# Antibody substitutions against a head decoration protein

The target is a head decoration protein from Oxalobacteraceae, possibly a single domain of it. The binder is an antibody Fv.

Target sequence: MTDYTKAAARADASLRRKGGLVTLRRETQPDYDPGTGGPVPGTGGQADYIGTGVKLNYNQDDIDGTLIKQGDQQLLLSPLQRDGTKMPTPSTSDTVLIGAKAYTIADVINLEPTDVALLYTLQLRGV

Starting design: VH: EVQLEESGPELVRPGTSVKISCKASGYTSKYYEDGWVKQRPGHGFEWIGDILIVIRLSTNNEKFRGKAILTADTSSSTAYMQLSSLTSEDSAVYFCARHVILDPGSVYWGQGTSVTVSS VL: DIVLTQAAFSNPVTLGASASISCRSSKSLVNYYGYILLYWYLQKPGQSPQLLIYQASTLASGAPDRFSGSGSGTDFTLRISRVEAEDVGVYYCAQEDGESMTFGGGTKLEIK

Predicted starting complex, target first:
């Protein structure tokens, strides 16, 4: 069986040569405590995950003719954060920050043969 | 089995260009990166650059900027390297190598392309 | 830029004995995340390189299990536990990071 952790490390090195800093921003709601009837203190909030990615335009035969809208862009995102820890699997509720610009995520395609992600492909849309 | 076949030997004049091909056969996914290296006696191996096929984006060693251009044709599973403004320093054996993203323990090499620049 | 240094020749070894080949990096290859993208290749006369070890210590697909890799930081070793005649060639270490890929100068295995 292929060691997908080692595969993720190699993919990250390749993306670092090609891309730049990308932030995945996630909002989470606090956990609910049925004992108090309110939020569990210290749960929820905003988390930023700093990684590496390459942003490209959809503009050629690589576009498969699906629901890609005008101005959408493609992001290839490393499976690792820049500190080497796992990049959490992106979801369409997350925000992507690249430089001064923010994007919403219209779609996520993972190369994730087990629960170890090797590559994320995101369809980005301007906010 | 994956096999990489490079184009044949080149004997060329200074100041010209050459384009080397590297065609893969066998089963392969789009999740790979093709690299190119130069080998000369006394200089060992030098990394020229690589191209990540999923996005068709290359990275070149700064030493080879302006010298080497990496491209690929995914429909024919062929990578290309064009060397320009050839000098005697470009005489070498050039190898392509395919790194499979899903299996970092499997690297496939072409047989090498000899380029000889003679004045 | 990272420089990988290897001696041009190994210490001579008899068939069936162990051999070690050293590679020294000009700076640490262990990033603070704990992974090391160091490779060992064998190039036999007239052939393409063959990957033996990847990520410092992991045996490559199809490589004989008499090859092993060890080391961290700046000093790395390829060990051959039972040298065979077919192991003759030049051994290269190589590394990659988020900027480049570099190769050592190669070490020719000598059999006495």
């Amino acid at each position: 069986m292929t060691d997908y952790t080692k595969a993720a490390a190699r993919a990250d090195a390749s993306l670092r040569r090609k891309g730049g800093l990308v932030t995945l921003r996630r909002e989470t709601q606090p956990d609910y405590d049925p004992g108090t009837g309110g939020p569990v203190p210290g749960t929820g909030g905003q988390a930023d995950y700093i990684g590496t990615g390459v942003k490209l335009n959809y503009n050629q035969d690589d576009i498969d003719g699906t629901l890609i809208k005008q101005g959408d862009q493609q992001l290839l995102l490393s499976p690792l954060q820049r500190d080497g820890t796992k990049m959490p699997t992106p979801s369409t509720s997350d925000t992507v920050l690249i430089g001064a610009k923010a994007y919403t995520i219209a779609d996520v395609i993972n190369l994730e043969p087990t629960d170890v992600a090797l590559l994320y492909t995101l369809q980005l849309r301007g906010v | 089995e994956v096999q990489l076949e490079e184009s044949g030997p080149e004997l060329v004049r200074p100041g010209t260009s050459v384009k080397i091909s590297c065609k893969a056969s066998g089963y392969t996914s789009k999740y790979y990166e093709d690299g190119w290296v130069k080998q000369r006696p006394g200089h060992g191996f030098e990394w020229i650059g690589d191209i990540l096929i999923v996005i068709r984006l290359s990275t070149n060693n700064e030493k080879f900027r302006g010298k080497a251009i990496l491209t690929a044709d995914t429909s024919s599973s062929t990578a290309y390297m064009q060397l320009s403004s050839l000098t005697s320093e470009d005489s070498a054996v050039y190898f392509c190598a395919r790194h499979v993203i899903l299996d970092p323990g499997s690297v496939y090499w072409g047989q090498g392309t000899s380029v000889t620049v003679s004045s | 830029d990272i420089v990988l240094t290897q001696a041009a020749f190994s210490n001579p070894v008899t068939l069936g004995a162990s051999a070690s080949i050293s590679c020294r990096s000009s700076k640490s290859l262990v990033n603070y995340y704990g992974y090391i993208l160091l490779y060992w290749y064998l190039q036999k006369p007239g052939q393409s390189p063959q990957l033996l070890i990847y990520q410092a210590s992991t045996l490559a697909s199809g490589a004989p299990d008499r090859f092993s890799g060890s080391g961290s930081g700046t000093d790395f070793t390829l060990r051959i536990s039972r040298v065979e005649a077919e192991d003759v060639g030049v051994y290269y270490c190589a590394q990659e990071d988020g900027e480049s890929m570099t190769f050592g100068g190669g070490t020719k295995l000598e059999i006495k």

The site spans a helix from Lys6 to Lys18 and neighboring strands and loops, including Val54, Leu56, Leu76, Leu111 and Leu119. Binder residues are labeled heavy or light and numbered sequentially along each chain; unlabeled residues belong to the target. Every structure and effect on binding here is a computed judgment of a modelled interface, not a measurement.

## 1. Light Tyr32 to Arg

This CDR-L1 substitution is predicted to boost binding over the starting design. The tyrosine only grazes Arg82, whereas arginine forms a salt bridge with Asp12 and lies against Arg16 and Leu80. The new pairing probably outweighs repulsion from Arg16 and some lost heavy-chain packing. This variant becomes the best design so far.

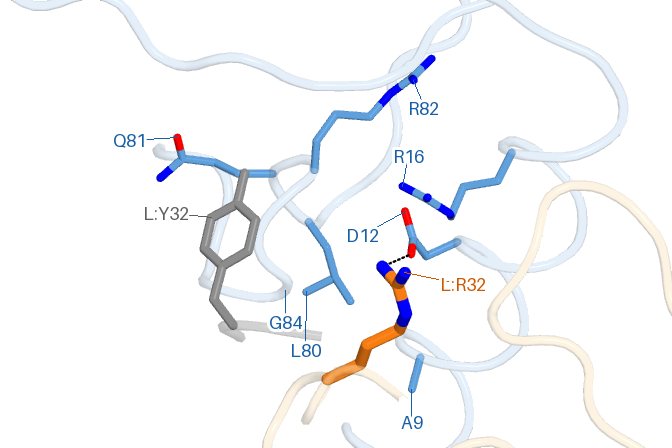
Light Tyr32 (gray, overlaid on the new pose) to Arg (orange), with target residues including Asp12, Arg16 and Leu80 in blue. Only one of the repeated predictions is pictured each time, with dashes for its possible hydrogen bonds; the description keeps to bonds found in a majority of the models.

## 2. Heavy Thr59 to Phe and light Tyr35 to Phe

Together these are predicted to diminish binding sharply. Both remove a hydroxyl: heavy Thr59 in CDR-H2 loses its hydrogen bond to the Arg17 backbone, and light Tyr35 in CDR-L1 loses one to Thr5. Heavy His99 also stops bonding to Arg10. The phenylalanines retain some packing, so lost polar contacts are the likely cost, though neither substitution is isolated.

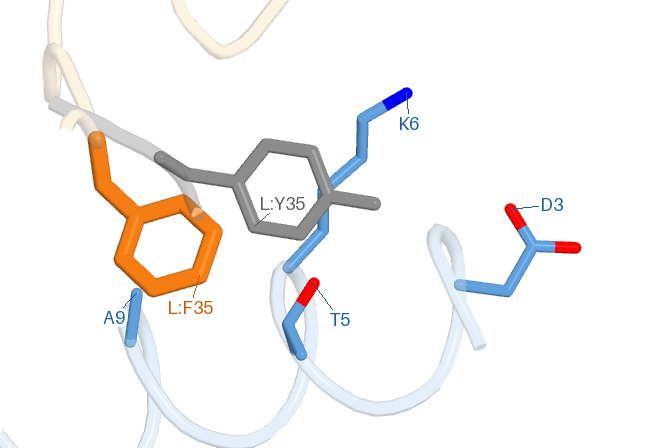
Light Tyr35 to Phe, near Thr5 and Lys6.

## 3. Light Tyr54 to Ser

Serine at this framework position is predicted to diminish binding. The tyrosine brushes Lys6, and the shorter serine makes no lasting target contact. Packing gained elsewhere does not compensate, suggesting that the ring matters more than its faint contact implies.

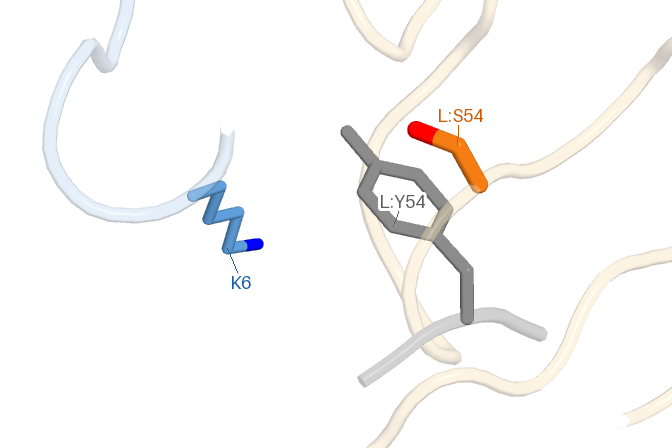
Light Tyr54 to Ser, beside Lys6.

## 4. Light Tyr39 to Phe

Binding is predicted to diminish with this CDR-L1 substitution. Either ring makes only marginal contact with Arg10, but heavy Glu33 loses its salt bridge to that arginine. The hydroxyl may help organize the polar groups there.

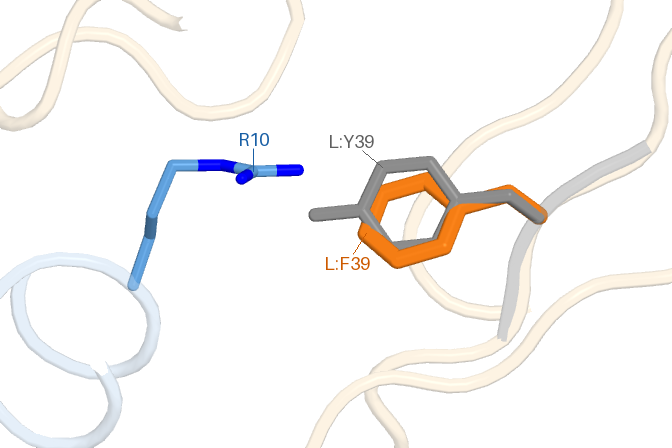
Light Tyr39 to Phe near Arg10, with the earlier binder overlaid on the new pose.

## 5. Light Tyr54 to Arg

Arginine here is predicted to diminish binding. It gives up the slight contact with Lys6, and new contacts from both CDR3 loops do not offset the change. A positive charge may be unwelcome near lysine, but serine also fares poorly, so losing the tyrosine is the simpler explanation.

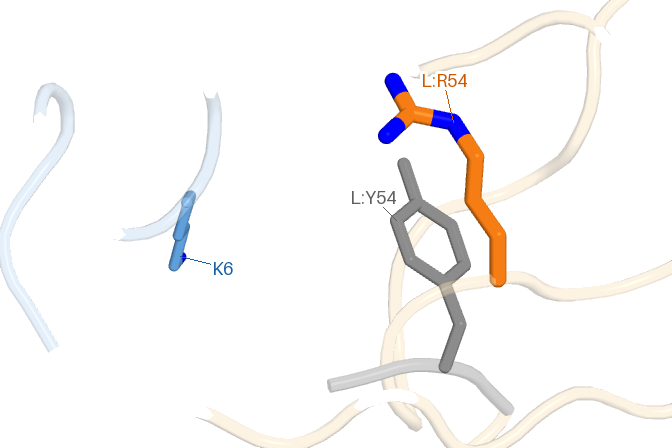
Light Tyr54 to Arg, beside Lys6.

## 6. Light Tyr33 to Phe

Removing this CDR-L1 hydroxyl is predicted to diminish binding. The tyrosine rests against Thr5, Ala8, Leu80 and Lys86, while phenylalanine sits by Arg16, Arg82, Asp83 and Gly84. The shift also leaves light Arg32 near Arg82, where like charges may repel.

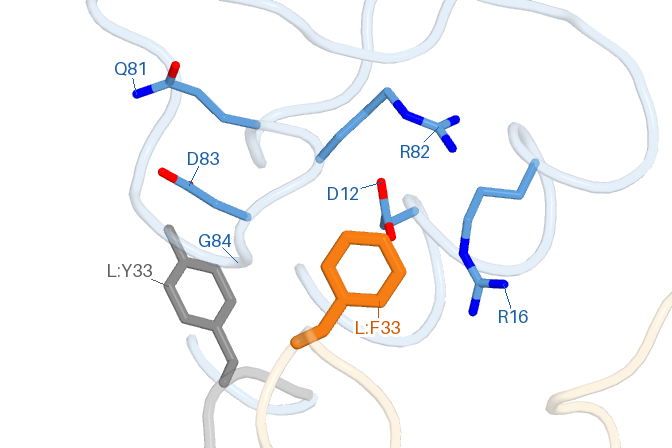
Light Tyr33 to Phe near Arg16 and Arg82 through Gly84, with the earlier binder overlaid on the new pose.

## 7. Heavy Ile51 to Pro and heavy Asp103 to Asn

This pair is predicted to diminish binding severely, and the complex can no longer be modelled reliably. Beforehand, heavy Ile51 in CDR-H2 only skims Lys18, and heavy Asp103 in CDR-H3 has no persistent target contact. Proline might distort the backbone beside heavy Asp50, which pairs with Arg17 and Lys18, but the lost negative charge could also contribute.

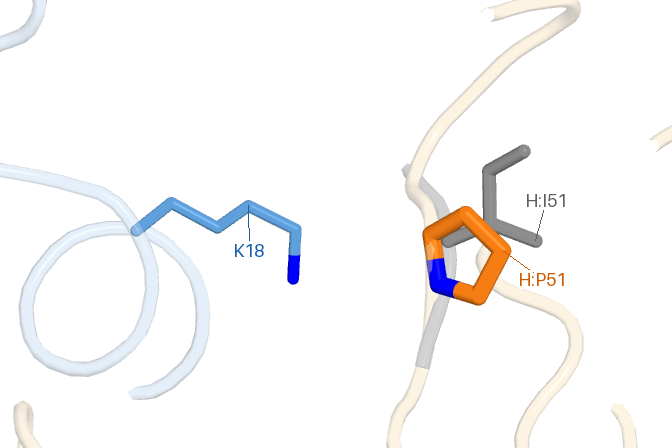
Heavy Ile51 to Pro near Lys18, with the variant overlaid on the earlier pose.

## 8. Light Ser100 to Tyr

The larger side chain in CDR-L3 is predicted to diminish binding. Neither serine nor tyrosine consistently reaches the target, so the contacts leave this result unexplained.

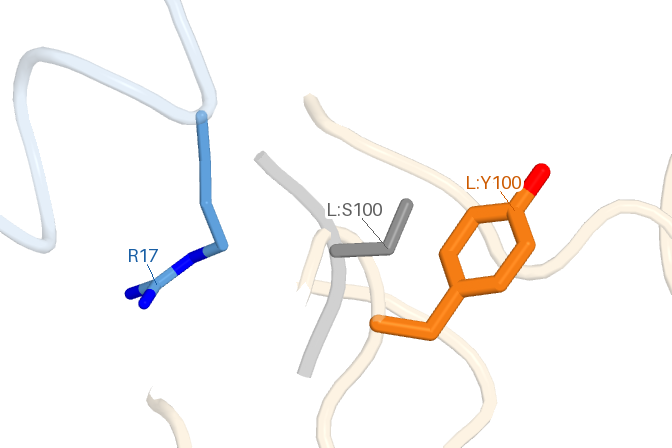
Light Ser100 to Tyr, shown with Arg17.

## 9. Heavy Leu57 to Tyr

A steep drop in binding is predicted for this CDR-H2 substitution. Tyrosine keeps the leucine's contacts with Lys18 and Val54, reaches Leu56 and hydrogen-bonds to the Lys18 backbone. These gains do not explain the outcome; the bulkier, more polar ring may simply fit less well.

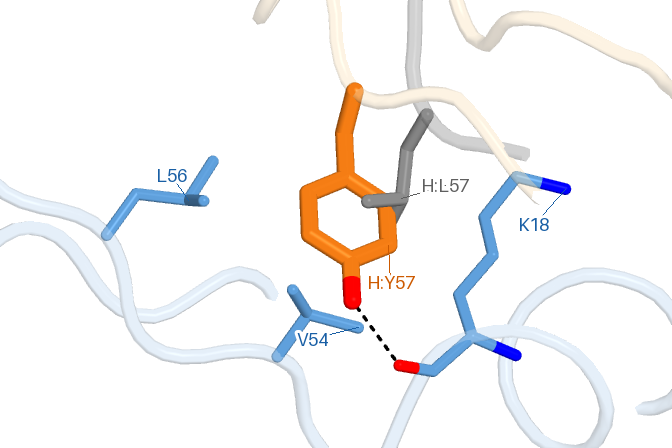
Heavy Leu57 to Tyr, among Lys18, Val54 and Leu56.

## 10. Light Leu37 to Lys

Lysine at this CDR-L1 position is predicted to diminish binding greatly, leaving no trustworthy model of the complex. The leucine sits against Ala9. Replacing it probably trades a nonpolar contact for a partly buried positive charge near Arg10.

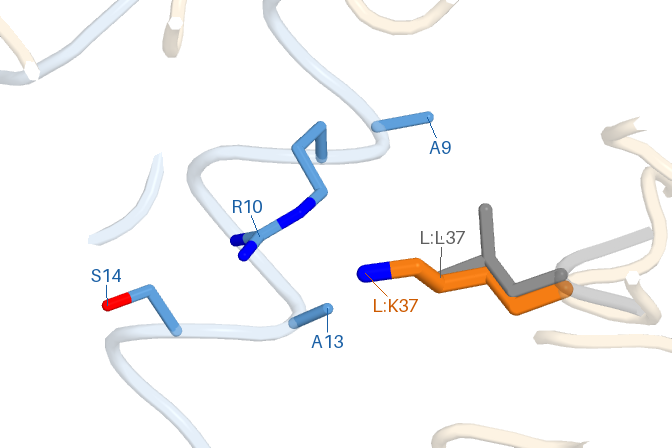
Light Leu37 to Lys near Ala9 and Arg10, with the variant overlaid on the earlier pose.

## 11. Heavy Leu52 to Ile and light Arg32 to Ser

The combination is predicted to diminish binding. In CDR-H2, isoleucine preserves the leucine's contact with Lys18. Serine, however, loses the arginine's salt bridge to Asp12 and its packing against Arg16 and Leu80. That loss is the likelier cause, consistent with variant 1, although isoleucine is not tested alone.

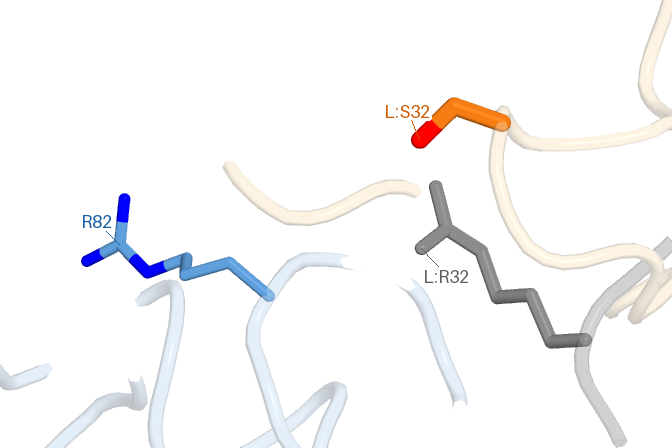
Light Arg32 to Ser, shown with Arg82 and the earlier binder overlaid on the new pose.

## 12. Light Tyr54 to Trp and light Thr58 to Ile

These neighboring substitutions are predicted to diminish binding. Tryptophan is as marginal against Lys6 as tyrosine, while isoleucine in CDR-L2 meets that lysine more fully than threonine does. The contacts offer no clear cause. Light Tyr54 stays in the best design so far, having now outperformed serine, arginine and, in this pairing, tryptophan.

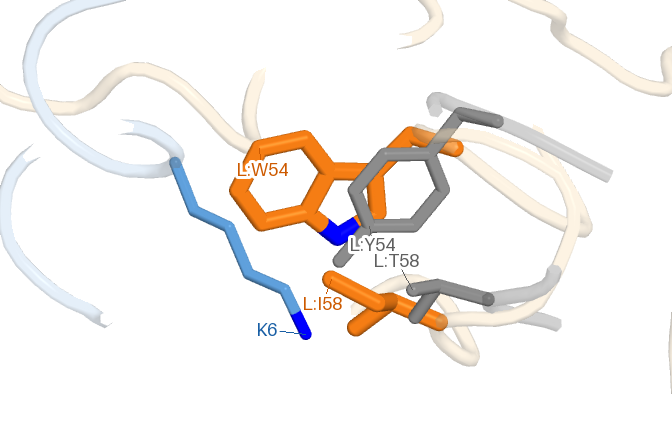
Light Tyr54 to Trp and light Thr58 to Ile, around Lys6.

## 13. Heavy Tyr31 to Ile and heavy Ile55 to Phe

Together these are predicted to boost binding. Isoleucine in CDR-H1 keeps the tyrosine's contact with Leu111. Phenylalanine in CDR-H2 retains Leu56 and Leu76 and extends to Leu111 and Thr121. Fuller coverage of this hydrophobic patch is a plausible reason, though the two effects cannot be separated. Both join light Arg32 in the best design so far.

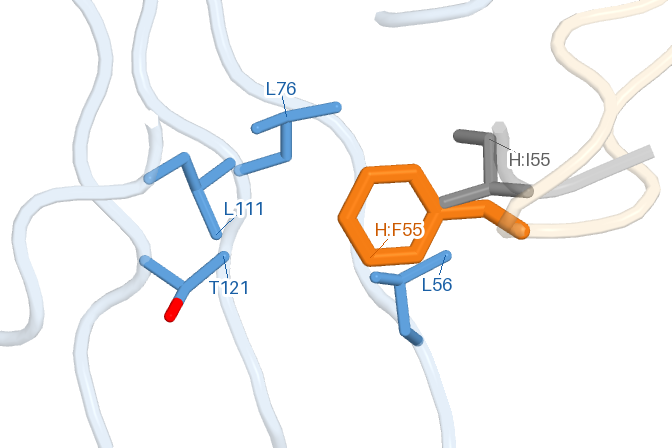
Heavy Ile55 to Phe, against Leu56, Leu76, Leu111 and Thr121.

## 14. Heavy Ile101 to Phe

This CDR-H3 substitution is predicted to boost binding. Isoleucine meets only Ala11, while phenylalanine also reaches Ser14, Leu15 and Leu119. The ring appears to fill nonpolar space between the helix and the Leu119 loop, and it is carried forward.

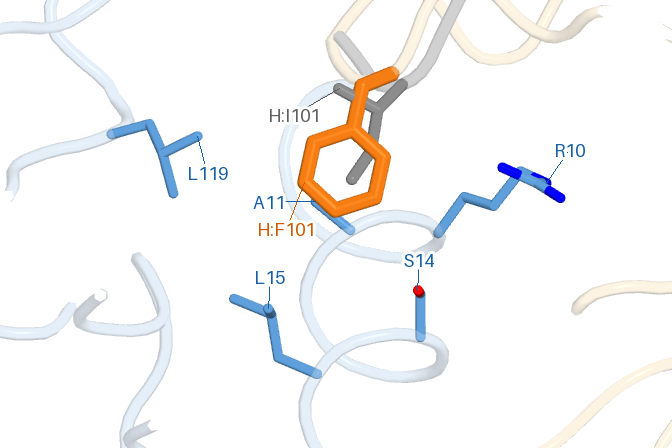
Heavy Ile101 to Phe, among Ala11, Ser14, Leu15 and Leu119.

## 15. Heavy Glu33 to Ala and heavy Asp50 to Glu

Predicted binding diminishes drastically with this pair, and no dependable bound arrangement emerges. Heavy Glu33 in CDR-H1 forms salt bridges with Arg10, Arg17 and Lys18 and a hydrogen bond to Ser14, none of which an alanine side chain can make. Heavy Asp50 in CDR-H2 pairs with Arg17 and Lys18, and glutamate's extra length may misplace that charge. Either change could disrupt the network.

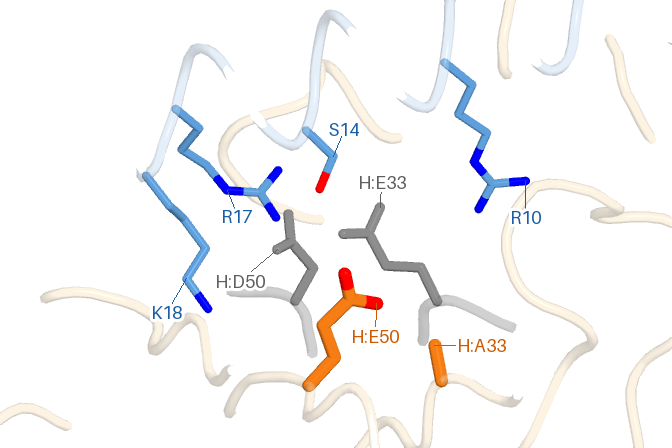
Heavy Glu33 to Ala and heavy Asp50 to Glu, near Arg10, Ser14, Arg17 and Lys18.

## The final design and what the target wants

Variant 14 is the best overall, combining light Arg32 with heavy Ile31, Phe55 and Phe101. It is predicted to bind far better than the start, with a confidently modelled interface.

Final design: VH: EVQLEESGPELVRPGTSVKISCKASGYTSKIYEDGWVKQRPGHGFEWIGDILIVFRLSTNNEKFRGKAILTADTSSSTAYMQLSSLTSEDSAVYFCARHVFLDPGSVYWGQGTSVTVSS VL: DIVLTQAAFSNPVTLGASASISCRSSKSLVNRYGYILLYWYLQKPGQSPQLLIYQASTLASGAPDRFSGSGSGTDFTLRISRVEAEDVGVYYCAQEDGESMTFGGGTKLEIK

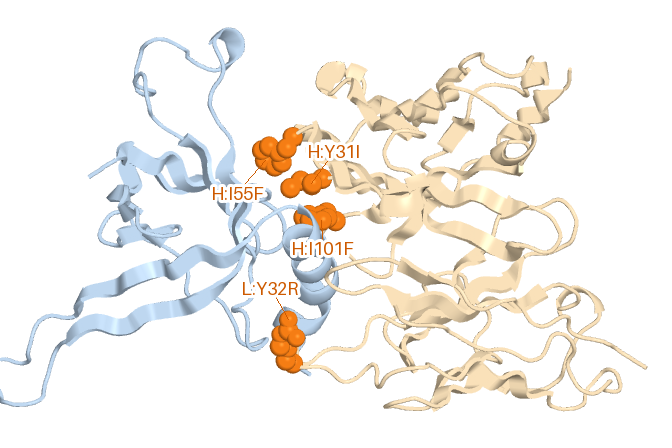
The final complex, with the target pale blue, the binder pale orange and side chains that differ from the start as orange spheres.

The predictions favor acidic side chains facing the basic helix: heavy Glu33, heavy Asp50 and light Glu96 together engage Arg10, Arg17 and Lys18, and heavy His99 hydrogen-bonds to Arg10. On the nonpolar surface, they favor phenylalanine at heavy 101 and, alongside heavy Ile31, at heavy 55. Leucine suits heavy 57 and light 37.

Near Asp12, arginine is favored at light 32, although its salt bridge is absent from the final model, where light Tyr35 hydrogen-bonds to Asp12 instead. The predictions also favor keeping light tyrosines 33, 39 and 54 and, on paired evidence, light Tyr35 and heavy Thr59.

They argue against disturbing the acidic cluster, placing lysine near Arg10, stripping interface hydroxyls and, less certainly, putting proline in CDR-H2. Added bulk is favored where it reaches the leucine-rich surface from heavy 55 and 101, but not at heavy 57 or light 100.